# Reading a minibinder's interface with YbgC

The starting design is a 64-residue minibinder that lays a helix and a strand against its target, the bacterial acyl-CoA thioester hydrolase YbgC. Nothing here is measured: all structures and outcomes are computed predictions.

Target: MATFEFPVRVRYHEVDAQGVVFNAWYLAWFDEAMTEFLEHRELTYRAMLDAGYDVQLVHTELDWRAGVGWGEDVVVAVSTARIGRTSFALDFEVRALDEAGNRIVTCDCRTVYVVIAVDGSGKQEVPPLIRNALGEPQPLRAG

Starting design: SNKEIIFAMMAYVYASGLKDKDGSITIDVKDKLPEFEEFYEKYPDEKDLPKLGKLFLEFIEEKQ

On the binder's first helix, Ile6, Met9, Met10, Val13 and Tyr14 cover a largely nonpolar patch around target Phe22, Ala24, Leu27 and Trp64, while binder Asn2 hydrogen-bonds to the target's backbone. A loop then passes target Asn23 and leads into the binder's strand, which pairs with the target strand running from Val58 to Trp64.

## 1. Met10 to Ile and Gly23 to Met

Q: Binder Met10 rests on target Ala24, Trp25, Leu27 and Ala28, and binder Gly23 shares a backbone hydrogen bond with target Trp64. What do Ile and Met, respectively, do here?

A: Predicted affinity is about the same, so the starting design remains the running best. Ile10 touches only target Ala24 and Leu27, while Met23 keeps the backbone bond and adds packing against Trp64. The two effects may cancel, or both may be small.

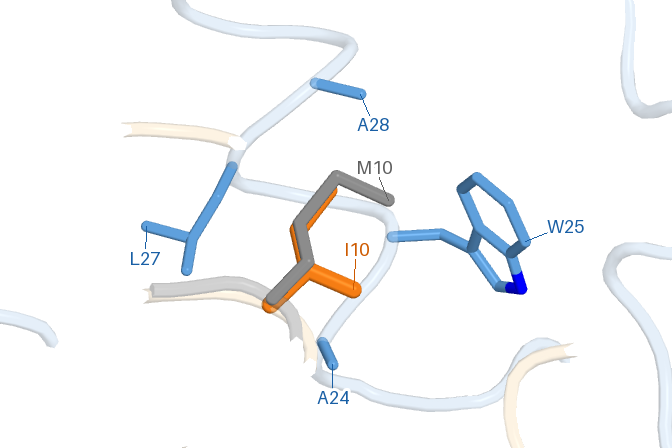
Binder Met10 (gray) to Ile (orange), with target Ala24, Trp25, Leu27 and Ala28 in blue. Throughout, dashed lines are the polar contacts of just the one model drawn; some don't hold up in repeat predictions, and the text doesn't count them.

## 2. Ser24 to Met

Q: Ser24, on the binder's strand, only grazes target Leu62 and Asp63. What happens with the longer Met?

A: The predicted effect is neutral, and Ser stays. Met24 brushes the same residues just as lightly, so its extra length seems to go unused.

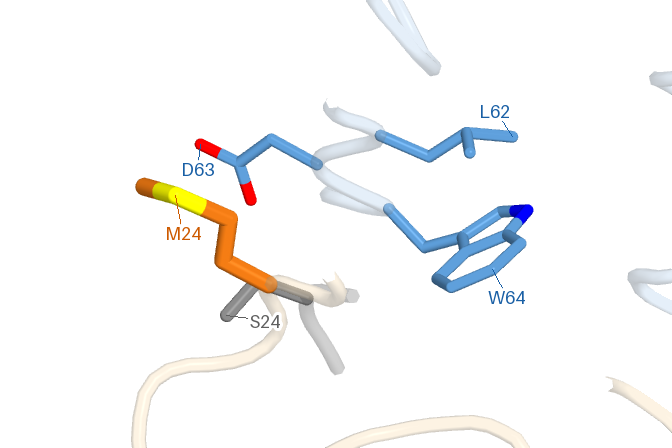
Binder Ser24 to Met, beside target Leu62, Asp63 and Trp64.

## 3. Ile6 to Tyr and Lys21 to Glu

Q: Binder Ile6 lies against target Leu27 and Asp31, and Lys21 in the binder's loop skims target Trp64. How does a variant with Tyr6 and Glu21 fare?

A: It is predicted to bind more weakly and is set aside. No reliable placement on the target emerges. The Tyr ring may crowd the helix contact, but neither replacement is tested alone.

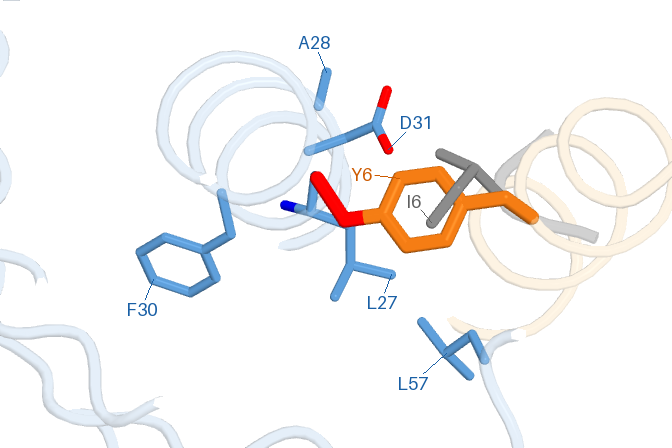
Binder Ile6 to Tyr, near target Leu27, Ala28, Phe30, Asp31 and Leu57.

## 4. Asn2 to Asp

Q: At the start of the binder's first helix, Asn2 hydrogen-bonds to the backbone of target Val55 and Leu57 and touches Gln56. What does Asp do in its place?

A: The result is a large predicted loss, with no dependable binding position, so Asn stays. Its amide can donate hydrogen bonds to backbone carbonyls, whereas charged Asp cannot, which probably removes an anchor.

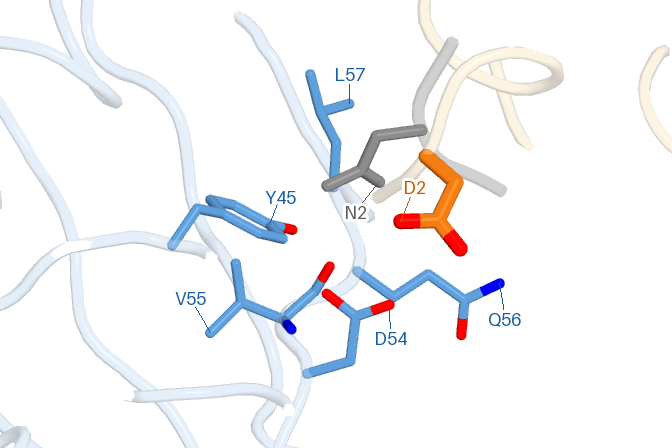
Binder Asn2 to Asp, overlaid on the earlier design's pose, with target Val55, Gln56 and Leu57.

## 5. Met9 to Trp

Q: Binder Met9 reaches from the helix to target Leu27, Leu57 and Thr60. How does Trp compare?

A: Predicted affinity is far lower, and the replacement is dropped. The binder's placement becomes uncertain. Flexible Met likely fits between the target's helix and strand in a way that a rigid double ring cannot.

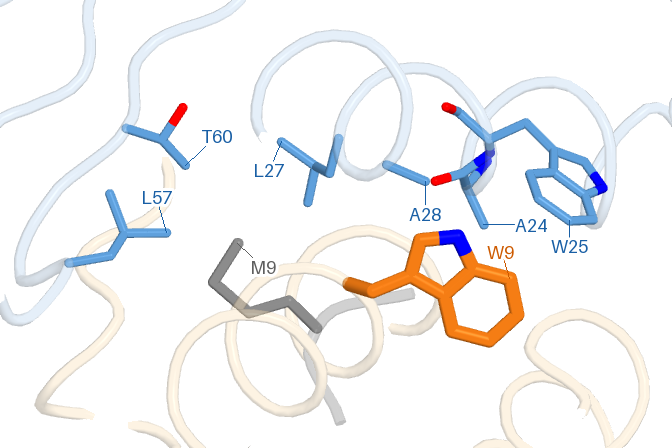
Binder Met9 to Trp, among target residues including Leu27, Leu57 and Thr60.

## 6. Asp22 to Pro

Q: Asp22, in the loop just before the binder's strand, makes glancing contact with target Trp64, Arg65 and Ala66. What follows from replacing it with Pro?

A: This variant is predicted to bind more tightly and becomes the running best. Pro22 settles against target Arg65. Its ring also restricts the backbone, which may hold the loop in a shape suited to strand pairing.

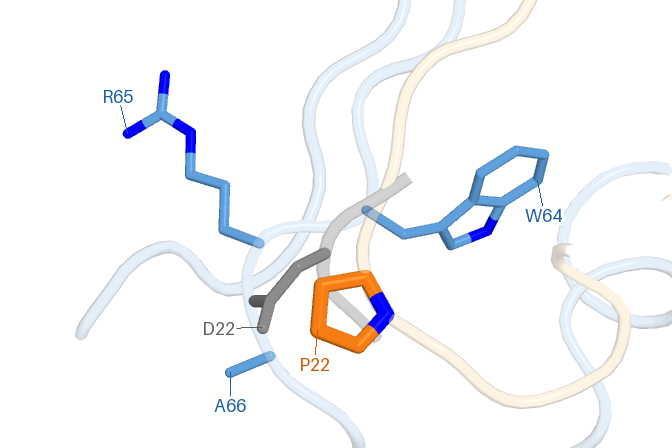
Binder Asp22 to Pro, beside target Trp64, Arg65 and Ala66.

## 7. Lys19 to Ser

Q: In the binder's loop, Lys19 hydrogen-bonds to target Asn23, backbone to backbone. What is the effect of Ser?

A: Predicted binding is essentially unchanged, and Lys is retained. Ser19 makes the same bond, suggesting that the main chain matters more here than the side chain.

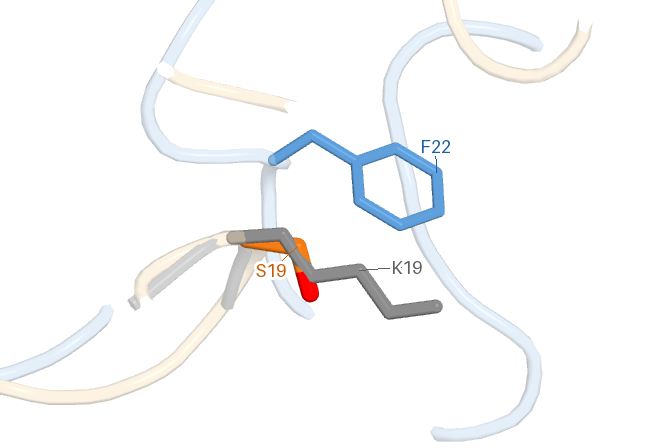
Binder Lys19 to Ser, with target Phe22.

## 8. Val13 to Leu and Thr26 to Ile

Q: Val13 on the binder's helix meets target Asn23, Ala24, Leu27 and Trp64, while Thr26 on its strand touches target Glu61. What comes of Leu13 together with Ile26?

A: The pair is predicted to diminish binding sharply and is not kept. The complex is too uncertain to read contacts from. Leu may overfill the space around Val13, though this variant cannot separate the replacements.

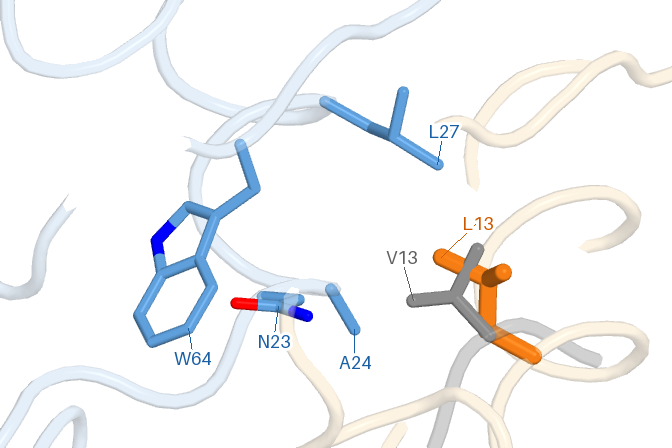
Binder Val13 to Leu, with target Asn23, Ala24, Leu27 and Trp64.

## 9. Val13 to Phe

Q: What if binder Val13, in contact with target Asn23, Ala24, Leu27 and Trp64, becomes Phe with nothing else changed?

A: The predicted effect is negative, so Val stays. Phe13 still reaches target Ala24, Leu27 and Trp64 but loses Asn23. The ring is plausibly too bulky for the helix to seat as before.

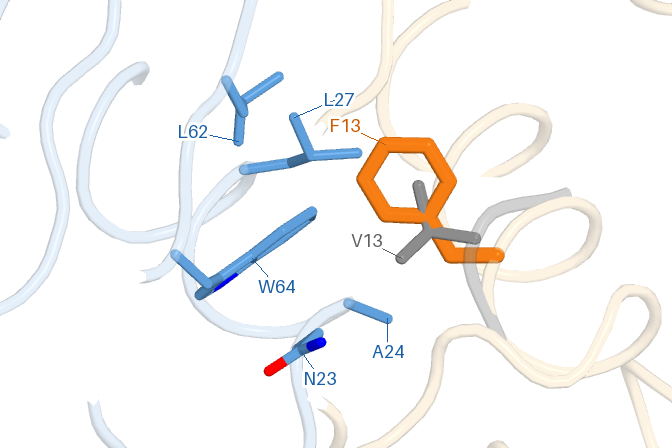
Binder Val13 to Phe, with target Asn23, Ala24, Leu27, Leu62 and Trp64.

## 10. Lys21 to Ala

Q: In the running best, the backbone of loop residue Lys21 hydrogen-bonds to target Asn23. What happens when it is trimmed to Ala?

A: There is a predicted gain, and Ala21 joins Pro22 in the running best. Ala21 keeps the bond and nestles against target Trp64 and Ala66. The backbone of binder Asp20 now bonds to target Asn23, and binder Ser24 meets target Asp63, although binder Met10, Val13 and Pro22 lose target Ala28, Asn23 and Arg65, respectively. A small methyl group probably lets the loop sit closer.

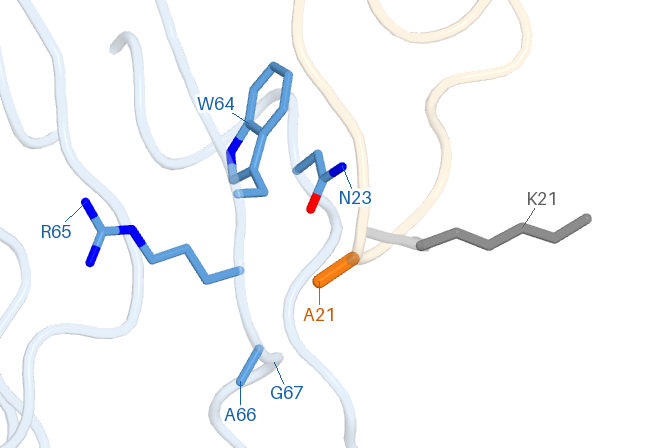
Binder Lys21 to Ala, near target Asn23, Trp64, Arg65 and Ala66.

## 11. Asp20 to Asn and Thr26 to Ile

Q: Binder Asp20 bonds through its backbone to target Asn23 and lies near the like charge of target Asp16. Binder Thr26 touches target Glu61. How do Asn20 and Ile26 fare together?

A: They are predicted to boost binding, and both enter the running best. Asn20 keeps the Asn23 bond and adds one to the backbone of target Val21, while Ile26 still touches Glu61. Relief of charge repulsion is a plausible reason, but Ile also suits strands, and the credit cannot be divided.

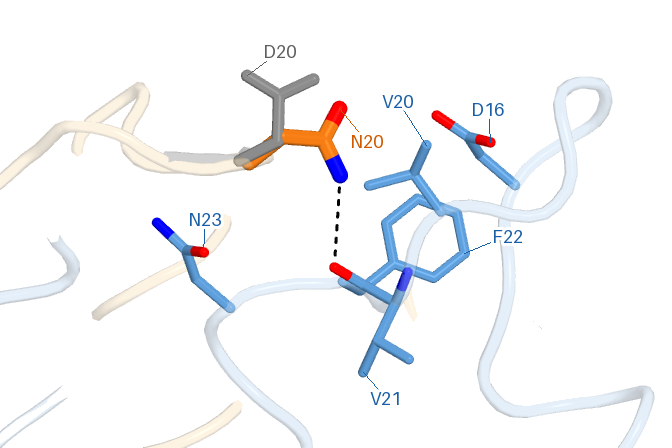
Binder Asp20 to Asn, near target Asp16, Val21 and Asn23.

## 12. Leu33 to Met

Q: Leu33, on the binder's second helix, has only faint contact with target Gln56. What does Met do there?

A: Predicted affinity is much lower, and Leu stays. Met33 has no consistent target contact, and binder Asn20 picks up target Val20. These contacts do not explain the loss, though Leu33 may support the binder's own fold.

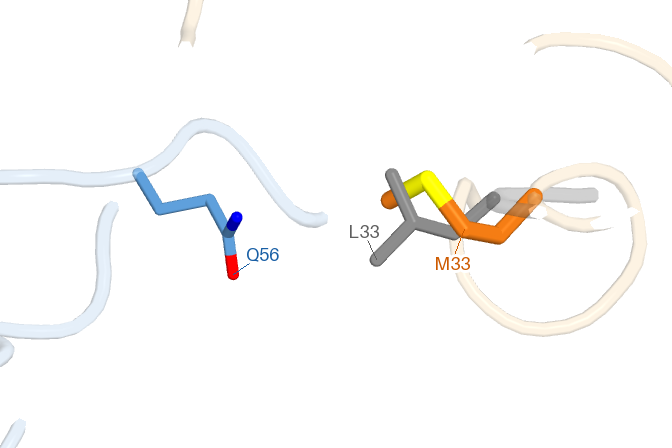
Binder Leu33 to Met, with target Gln56.

## 13. Lys19 to Pro

Q: Binder Lys19 now leans on target Asp16 and Phe22, besides bonding to the backbone of Asn23. How does the loop respond to Pro?

A: The variant is predicted to bind far more weakly and is discarded. Pro19 still bonds to target Asn23, but no longer backbone to backbone. Among other shifts, binder Leu18 loses its bond to Asn23, and binder Asn20 its bond to target Val21. Unlike Lys and Ser, Pro lacks a backbone NH, and this, with its rigidity, likely disrupts the loop's network.

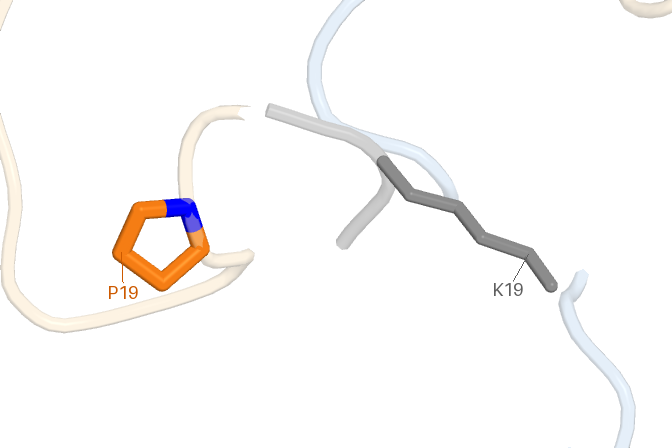
Binder Lys19 to Pro, with the old binder overlaid on the new pose.

## 14. Val13 to Trp

Q: In the running best, binder Val13 sits against target Ala24 and Trp64. What changes with Trp?

A: The predicted effect is strongly negative, and Val remains. Trp13 touches only target Ala24, and binder Lys19 and Asn20 lose their backbone bonds to target Asn23. Binder Leu49 also trades target Phe22 for Trp25. The large ring appears to push the neighboring loop out of position.

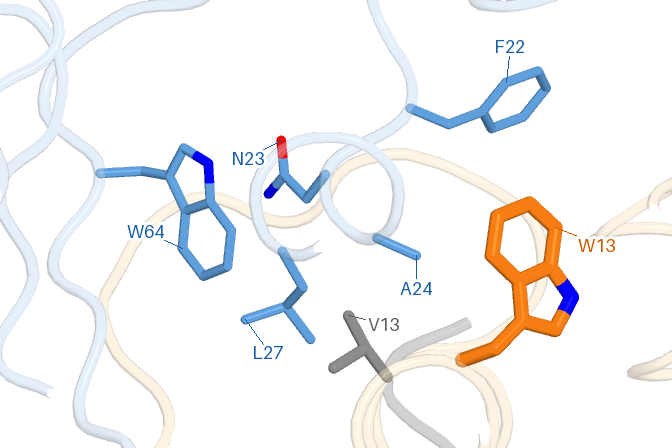
Binder Val13 to Trp, with target Phe22, Asn23, Ala24, Leu27 and Trp64.

## 15. Asp28 to Gln and Leu49 to Ser

Q: Asp28 on the binder's strand grazes target Val58 and His59, and Leu49 on its third helix covers target Phe22 and Ala24. What results from Gln28 with Ser49?

A: A large predicted loss leaves the running best unchanged. Gln28 touches and hydrogen-bonds to target His59, but Ser49 makes no lasting contact. Binder Lys19 loses target Phe22, and binder Asn20 switches a bond from target Val21 to Asp16. Losing Leu's nonpolar cover may outweigh the new bonds, although neither replacement is isolated.

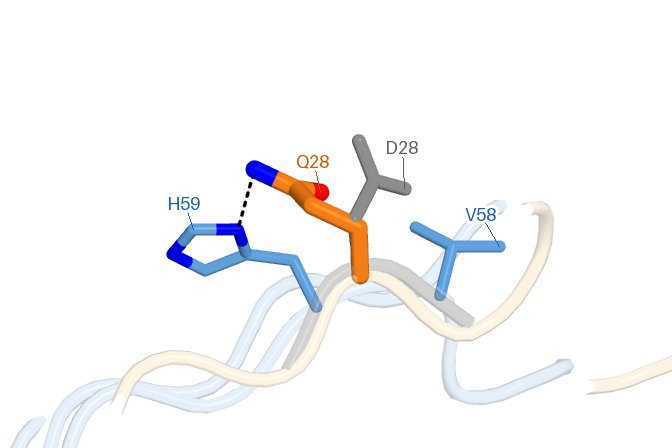
Binder Asp28 to Gln, beside target Val58 and His59.

## 16. Val13 to Leu

Q: Binder Val13 contacts target Ala24 and Trp64. How does Leu fare as the sole replacement in the running best?

A: It is predicted to diminish binding greatly and is not adopted. Leu13 adds target Asn23 and Leu27, binder Lys30 gains a backbone bond with target Val58, and binder Leu49 reaches target Trp25, while binder Lys19 loses target Phe22. The contacts alone do not explain the result. Since Phe and Trp also lose, the site seems to prefer Val's compact shape, though the penalty does not simply track size.

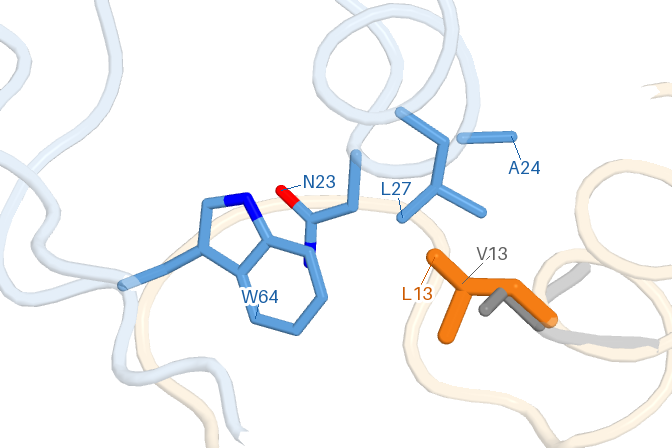
Binder Val13 to Leu, among target Asn23, Ala24, Leu27 and Trp64.

## The resulting design

The overall best is variant 11, which carries Asp20 to Asn, Lys21 to Ala, Asp22 to Pro and Thr26 to Ile. It is predicted to bind far more tightly than the starting design, and its interface is modelled with confidence.

Final design: SNKEIIFAMMAYVYASGLKNAPGSIIIDVKDKLPEFEEFYEKYPDEKDLPKLGKLFLEFIEEKQ

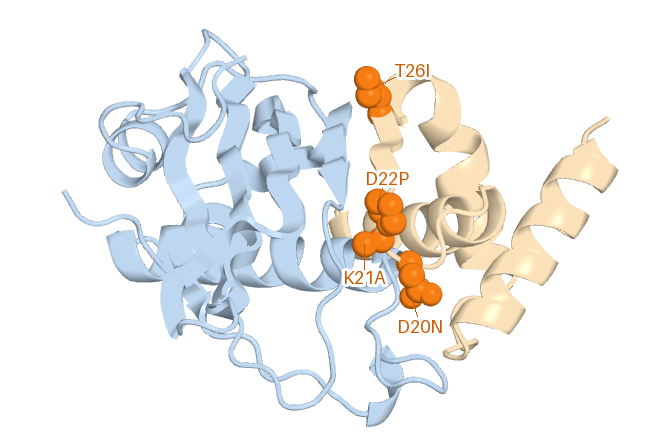
The final complex, with the target pale blue, the binder pale orange and the replaced side chains as orange spheres.

## What YbgC wants from a binder

On the binder's first helix, the predictions favor a hydrogen-bond donor, Asn2, followed by moderately sized nonpolar side chains: Ile6, Met9, Met or Ile at position 10, and compact Val13. Binder Tyr14 and Leu49 cover target Phe22, while the backbones of binder Gly23, Ile25, Ile27 and Val29 pair with the target's strand.

Every predicted gain involves the binder's loop. The favored version has neutral Asn20 near target Asp16 (introduced along with binder Ile26), small Ala21 against target Trp64 and Ala66, and Pro22 leading into the strand. Its backbone bonds to target Asn23 appear worth preserving.

The predictions argue against Asp at binder position 2, Trp at 9, Leu, Phe or Trp at 13, Pro at 19 and Met at 33. Tyr6 with Glu21 and Gln28 with Ser49 are disfavored as pairs. Overall, they favor a close-fitting loop over added bulk on the helix.